Student: The target is the tRNA threonylcarbamoyladenosine biosynthesis protein TsaE, from unclassified Candidatus Omnitrophota.

Target sequence: MRYVTKSPEQTLKLGYRLGKKIKSGNVVALIGELGAGKTVFTKGIAKALGVKGYEYVNSPSFVIVKVYRAKKTSLYHFDFYRLKSSSDLATVGYEDYFYSDGVSVVEWADRAMDVLPDKHISVKFKHLGNNKREIAVEKSKCKNKKLQYKIF

Starting minibinder: SEEDRRRLEELKRLLPSVRIERRGGFVIVTLDPEEVEREPKANDLTKSEGLEILEEMERYAAV

Backbone model:
Amino acid sequence: MRYVTKSPEQTLKLGYRLGKKIKSGNVVALIGELGAGKTVFTKGIAKALGVKGYEYVNSPSFVIVKVYRAKKTSLYHFDFYRLKSSSDLATVGYEDYFYSDGVSVVEWADRAMDVLPDKHISVKFKHLGNNKREIAVEKSKCKNKKLQYKIF
Amino acid sequence: SEEDRRRLEELKRLLPSVRIERRGGFVIVTLDPEEVEREPKANDLTKSEGLEILEEMERYAAV
């Protein structure tokens, strides 16, 4: 599914709509340029999950993951921007987040696609000029592993 | 540095519910959004100032 947004408010709303459809344990991979709307989209997801103070959801640029504890569904907000190699993640214990009953949102997921679960939601952001963004939402399937991501 | 550790401890007093861990050169931050929203107000800080403090803690915790 492809969407065009013309403002940060529309991007937030789209993230909210996805957040209402995602289930406990889902992993959402965000791929796009700096400033393409990934964090605004994540705030929308956080709002849909009922994370109080979702406005506090900011890019964890200095950290690998920020854990937002919540009574219903915790949000695990990863940022792979500074990642040099996926092997560096071995000590983080990322599996404990990805295969838990929380929701993981991974910014810059293309920096380490191989650590994501085979089943995940992929969201790709493109600038279209002015305040327009193209946002493409796809589900990844393990059955057709030749698709989008390296299998390893 | 010792100065960075001291500053981090000062900031932790302003946001006591925030937990910071290091694992293999990476920083992991755990927080409860309700507490992080409430805690700055106890020190007459705005919501925006509370967010600034959190970002500063993250920076000092990262090498």

Tutor: All structures and binding outcomes here are computed predictions, not measurements.

Student: What does E58D do to the binder?

Tutor: The calculation rates it level with the starting design, which remains the reference. Glu58, in the binder's third helix, lies against the target's Val63 and Lys66 and forms a salt bridge with that lysine. Aspartate is shorter but keeps the charge and these contacts.

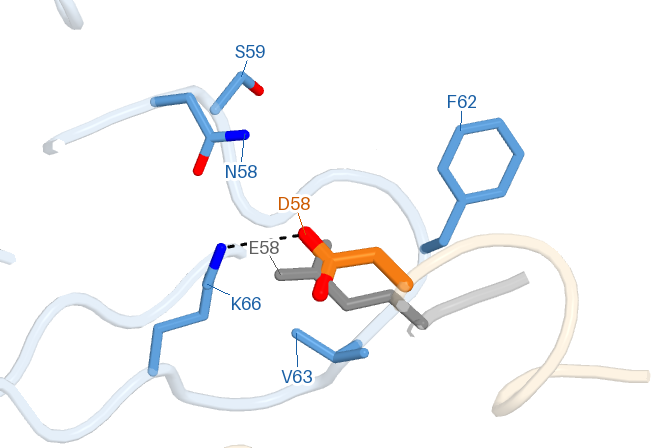
E58D near target Phe62, Val63 and Lys66, with the old side chain gray, the new one orange and target residues blue. These views use one predicted model apiece and draw its polar contacts as dashes; some don't hold up in repeat predictions, and the text doesn't count them.

Student: What about F26H, in the binder's second strand?

Tutor: It makes no real difference in silico. Phe26 rests against the target's Ile64, Leu83, Asp88 and Val92. The more polar histidine loses Leu83 but hydrogen-bonds to the backbone of Asp88, plausibly an even trade.

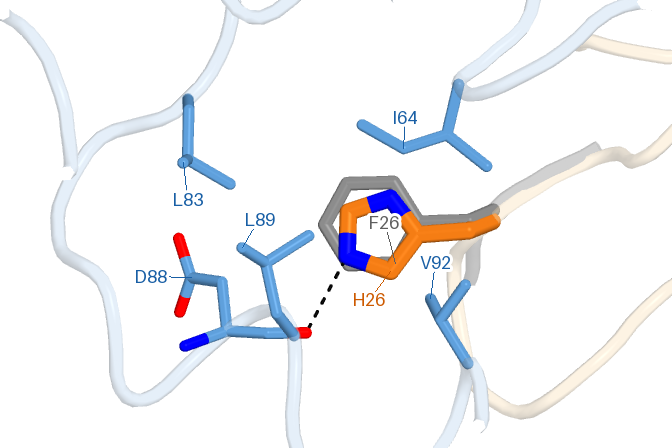
F26H with target Ile64, Leu83, Asp88 and Val92.

Student: And V36F, in the second helix?

Tutor: The candidate ties with the reference. Neither valine nor the larger phenylalanine makes lasting contact with the target here. Elsewhere, binder Glu58 loses its packing against target Lys66, at no apparent cost.

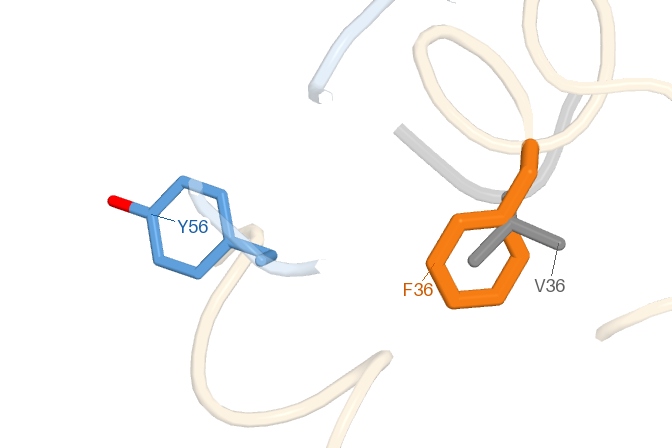
V36F with target Tyr56.

Student: How does L51I fare?

Tutor: The calculation has no preference. Leu51, in the binder's third helix, touches the target's Tyr56, and isoleucine does too. Either hydrophobic shape seems to suit that ring.

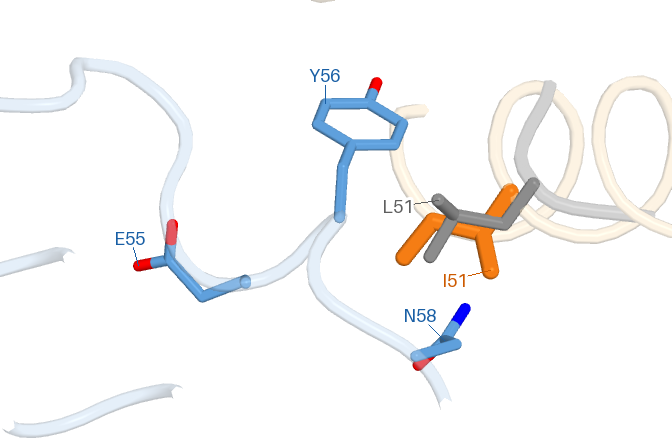
L51I with target Glu55, Tyr56 and Asn58.

Student: What happens with R23A, in the first strand?

Tutor: Predicted performance holds steady. Arg23 contacts the target's Val92 and hydrogen-bonds to its backbone. Alanine still touches Val92 and uses its own backbone to bond with target Thr91, so the long, charged side chain appears dispensable.

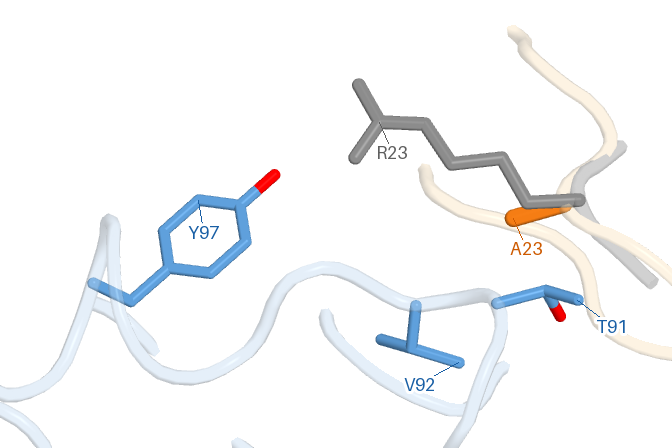
R23A with target Thr91, Val92 and Tyr97.

Student: Does reversing a charge with E55K matter?

Tutor: It is neutral in silico. Binder Glu55, in the third helix, only grazes the target's Asn58, as does lysine. Such a marginal contact probably gives the charge little influence.

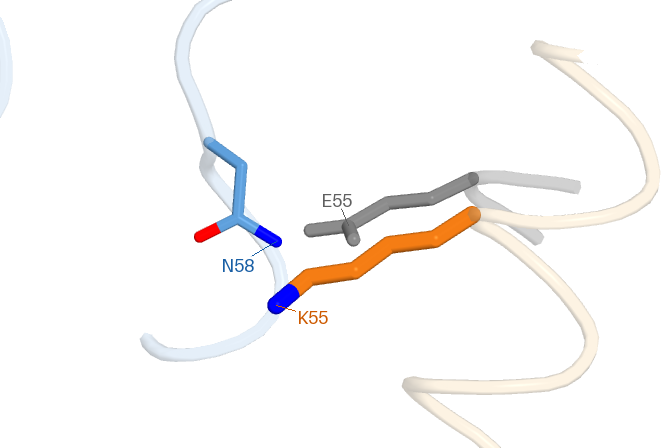
E55K with target Asn58.

Student: What about L31M, in the second strand?

Tutor: This candidate underperforms the reference in silico and is dropped. Binder Leu31 makes backbone hydrogen bonds with the target's Val67 and Arg69 and sits against Tyr68. Methionine keeps all of that and also reaches Lys66, so the contacts do not explain the decline. Perhaps branched leucine fits better than a flexible chain.

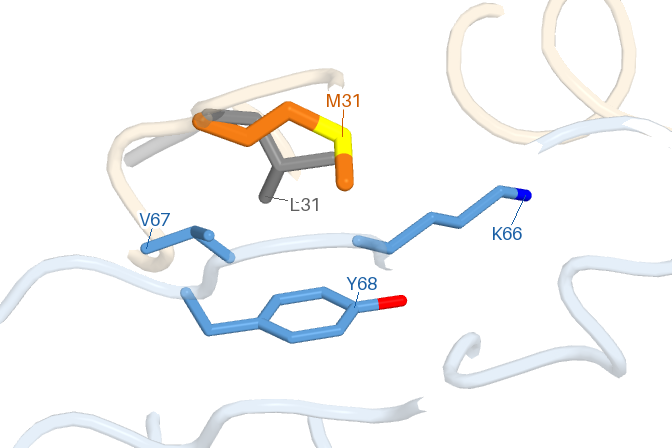
L31M with target Lys66, Val67 and Tyr68.

Student: And P40V, in the second helix?

Tutor: The calculation favors it, and it becomes the reference. Pro40 has no lasting target contact, whereas valine settles against the target's Tyr56, offering a hydrophobic surface to the aromatic ring. Binder Pro33 also picks up target Gly53, and binder Lys47 meets target Glu55. The tyrosine contact is a likely contributor, though removing proline may also let the helix adjust.

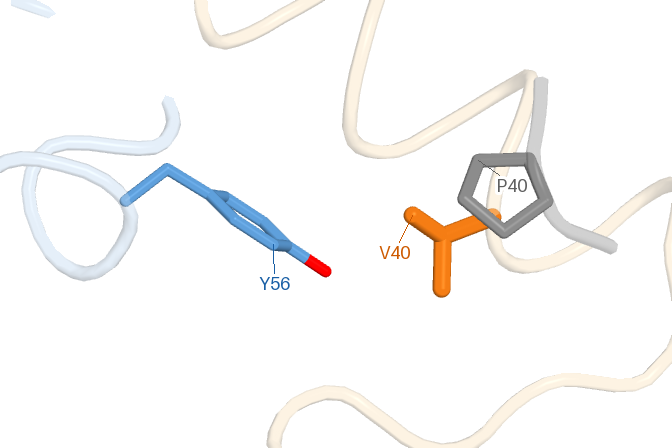
P40V with target Tyr56.

Student: With Val40 in place, what does E55T do?

Tutor: It comes out even with the new reference. Binder Glu55 now just brushes the target's Phe62. Threonine sits against that ring and hydrogen-bonds to target Asn58, which binder Leu51 also reaches. These added contacts bring no predicted advantage, so glutamate stays.

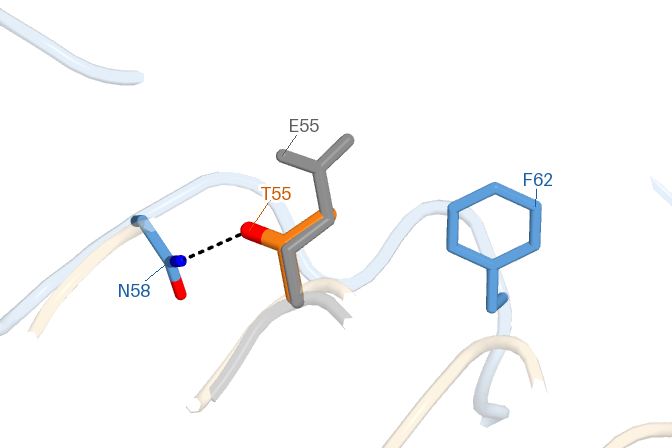
E55T with target Asn58 and Phe62.

Student: How about E34M, in the second helix?

Tutor: It is neither favored nor disfavored. Binder Glu34 lies against the target's Lys52, and their backbones share a hydrogen bond. Methionine keeps the packing without the bond, while binder Pro33 loses target Val51 and binder Leu51 gains target Asn58. A negative charge seems unnecessary beside this lysine.

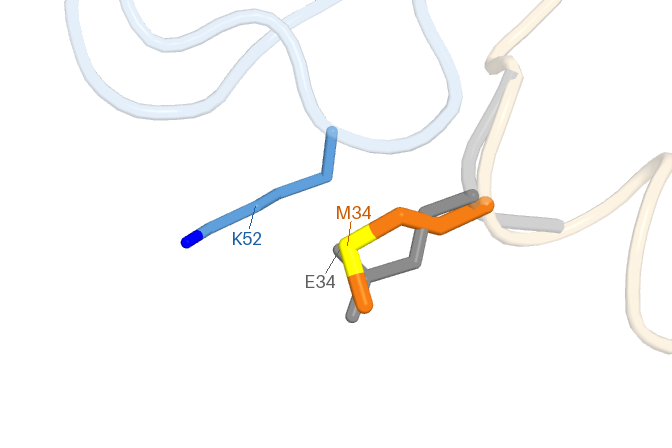
E34M with target Lys52.

Student: And P33R, next door?

Tutor: The calculation strongly disfavors it, so proline stays. Binder Pro33 nestles against the target's Val51, Gly53 and Tyr68. Arginine abandons these for Lys52 and Tyr56. Binder Val36 and Val40 also lose their hold on Tyr56, and binder Lys47 parts from target Glu55. A long, charged side chain probably cannot fill this compact, largely nonpolar spot and displaces the helix around it.

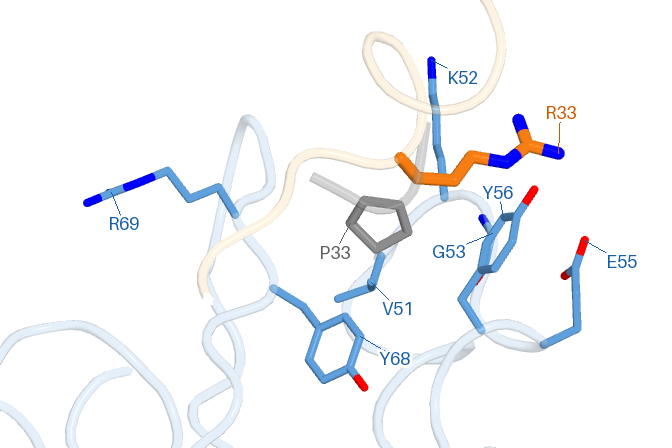
P33R with target Val51, Lys52, Gly53, Tyr56 and Tyr68.

Student: What does R59K do in the third helix?

Tutor: It matches the reference in silico. Arginine and lysine both lie against the target's Phe62, presumably through their long carbon chains. The salt bridge from binder Lys47 to target Glu55 disappears without an evident penalty.

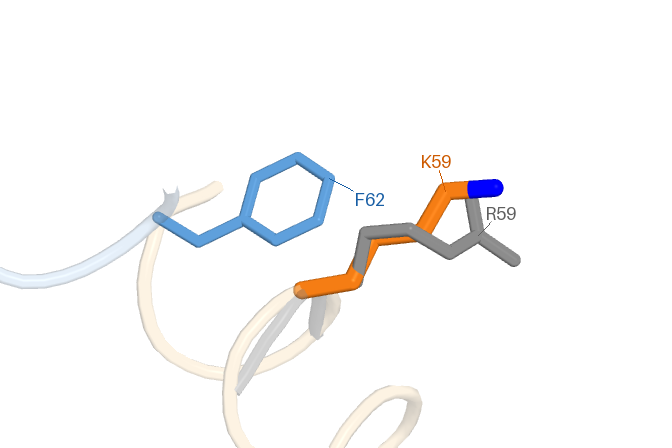
R59K with target Phe62.

Student: What about L31P?

Tutor: It underperforms by a wide margin in silico and is discarded. No reliable bound arrangement emerges, so there are no new contacts to describe. Leucine's backbone pairs with the target's Val67 and Arg69, and proline, which lacks an amide hydrogen and fits strands poorly, likely disrupts that pairing.

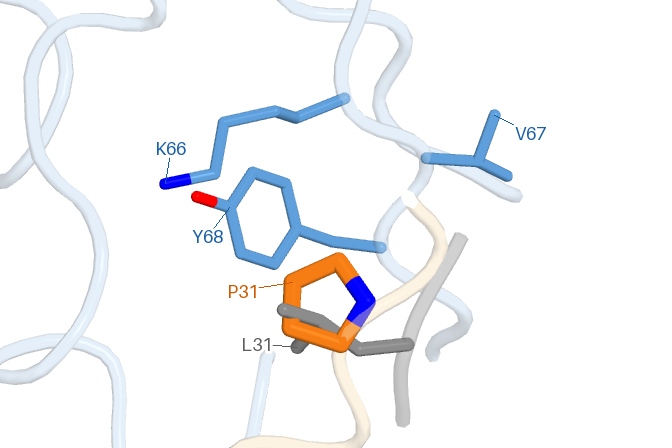
L31P with target Lys66, Val67 and Tyr68.

Student: And D32E, in the loop after that strand?

Tutor: The prediction is essentially unchanged. Binder Asp32 hardly reaches the target's Arg69, while the longer glutamate rests against it. Binder Leu51 gains target Asn58 too, but the extra contact does not earn this mutation a place.

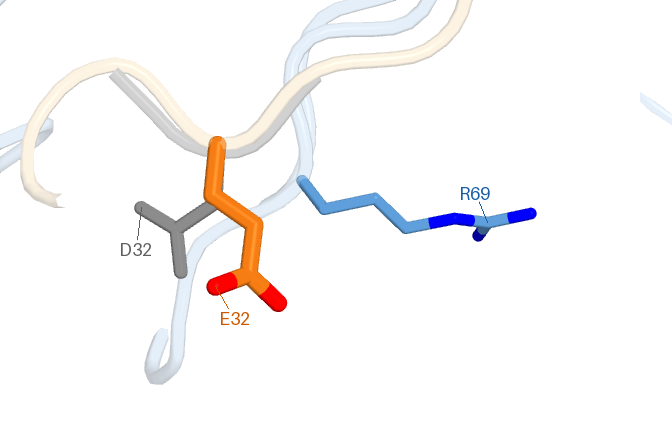
D32E with target Arg69.

Student: What does E58D do now that the reference carries Val40?

Tutor: Here it outperforms the reference in silico and is carried forward. Like glutamate, aspartate touches the target's Val63 and Lys66 and makes the salt bridge, but now it also contacts Phe62. The shorter side chain may let the helix sit closer to that ring. The same mutation was neutral in the starting design, so its benefit appears to depend on the background.

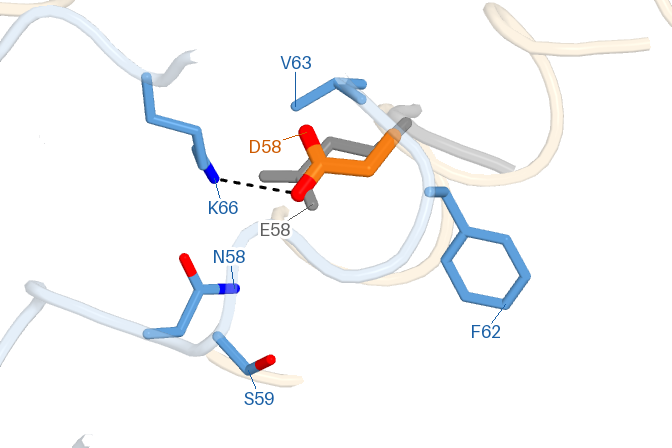
E58D with target Phe62, Val63 and Lys66.

Student: And F26H, alongside Val40 and Asp58?

Tutor: Again the calculation finds little to choose between them, so phenylalanine stays. Histidine keeps the target's Ile64, Asp88 and Val92, and once more exchanges Leu83 for a hydrogen bond to the Asp88 backbone.

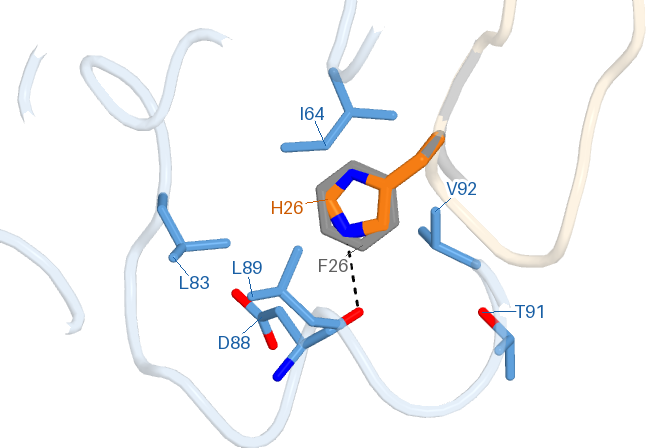
F26H with target Ile64, Leu83, Asp88 and Val92.

Student: Which design comes out best overall?

Tutor: The one carrying P40V and E58D. It far outperforms the starting design in silico, and its interface is predicted with confidence.

Final sequence: SEEDRRRLEELKRLLPSVRIERRGGFVIVTLDPEEVEREVKANDLTKSEGLEILEEMDRYAAV

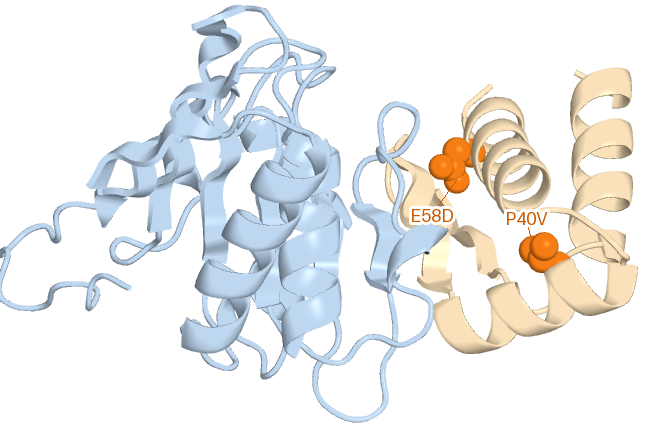
The whole final complex, with the target pale blue, the binder pale orange and the side chains that differ from the start as orange spheres.

Student: So what does this target want from a binder?

Tutor: The predictions favor a strand paired along the target's own. Binder Val27, Val29 and Leu31 make backbone hydrogen bonds with target Ile64, Val65, Val67 and Arg69, with Ile28 and Thr30 packing alongside. At binder position 31, leucine is preferred over methionine and especially over proline.

Around that strand, the predictions favor compact, nonpolar side chains: binder Pro33 against target Val51, Gly53 and Tyr68, and Val40 joining binder Val36, Leu51 and Leu54 around target Tyr56. Binder position 58 suits an acid facing target Lys66, with aspartate preferred once Val40 is present. Position 26 accepts phenylalanine or histidine, while positions 23, 32, 34, 36, 51, 55 and 59 tolerate the substitutions tried. The main things to avoid are proline at 31, in the paired strand, and a long, charged residue such as arginine at 33.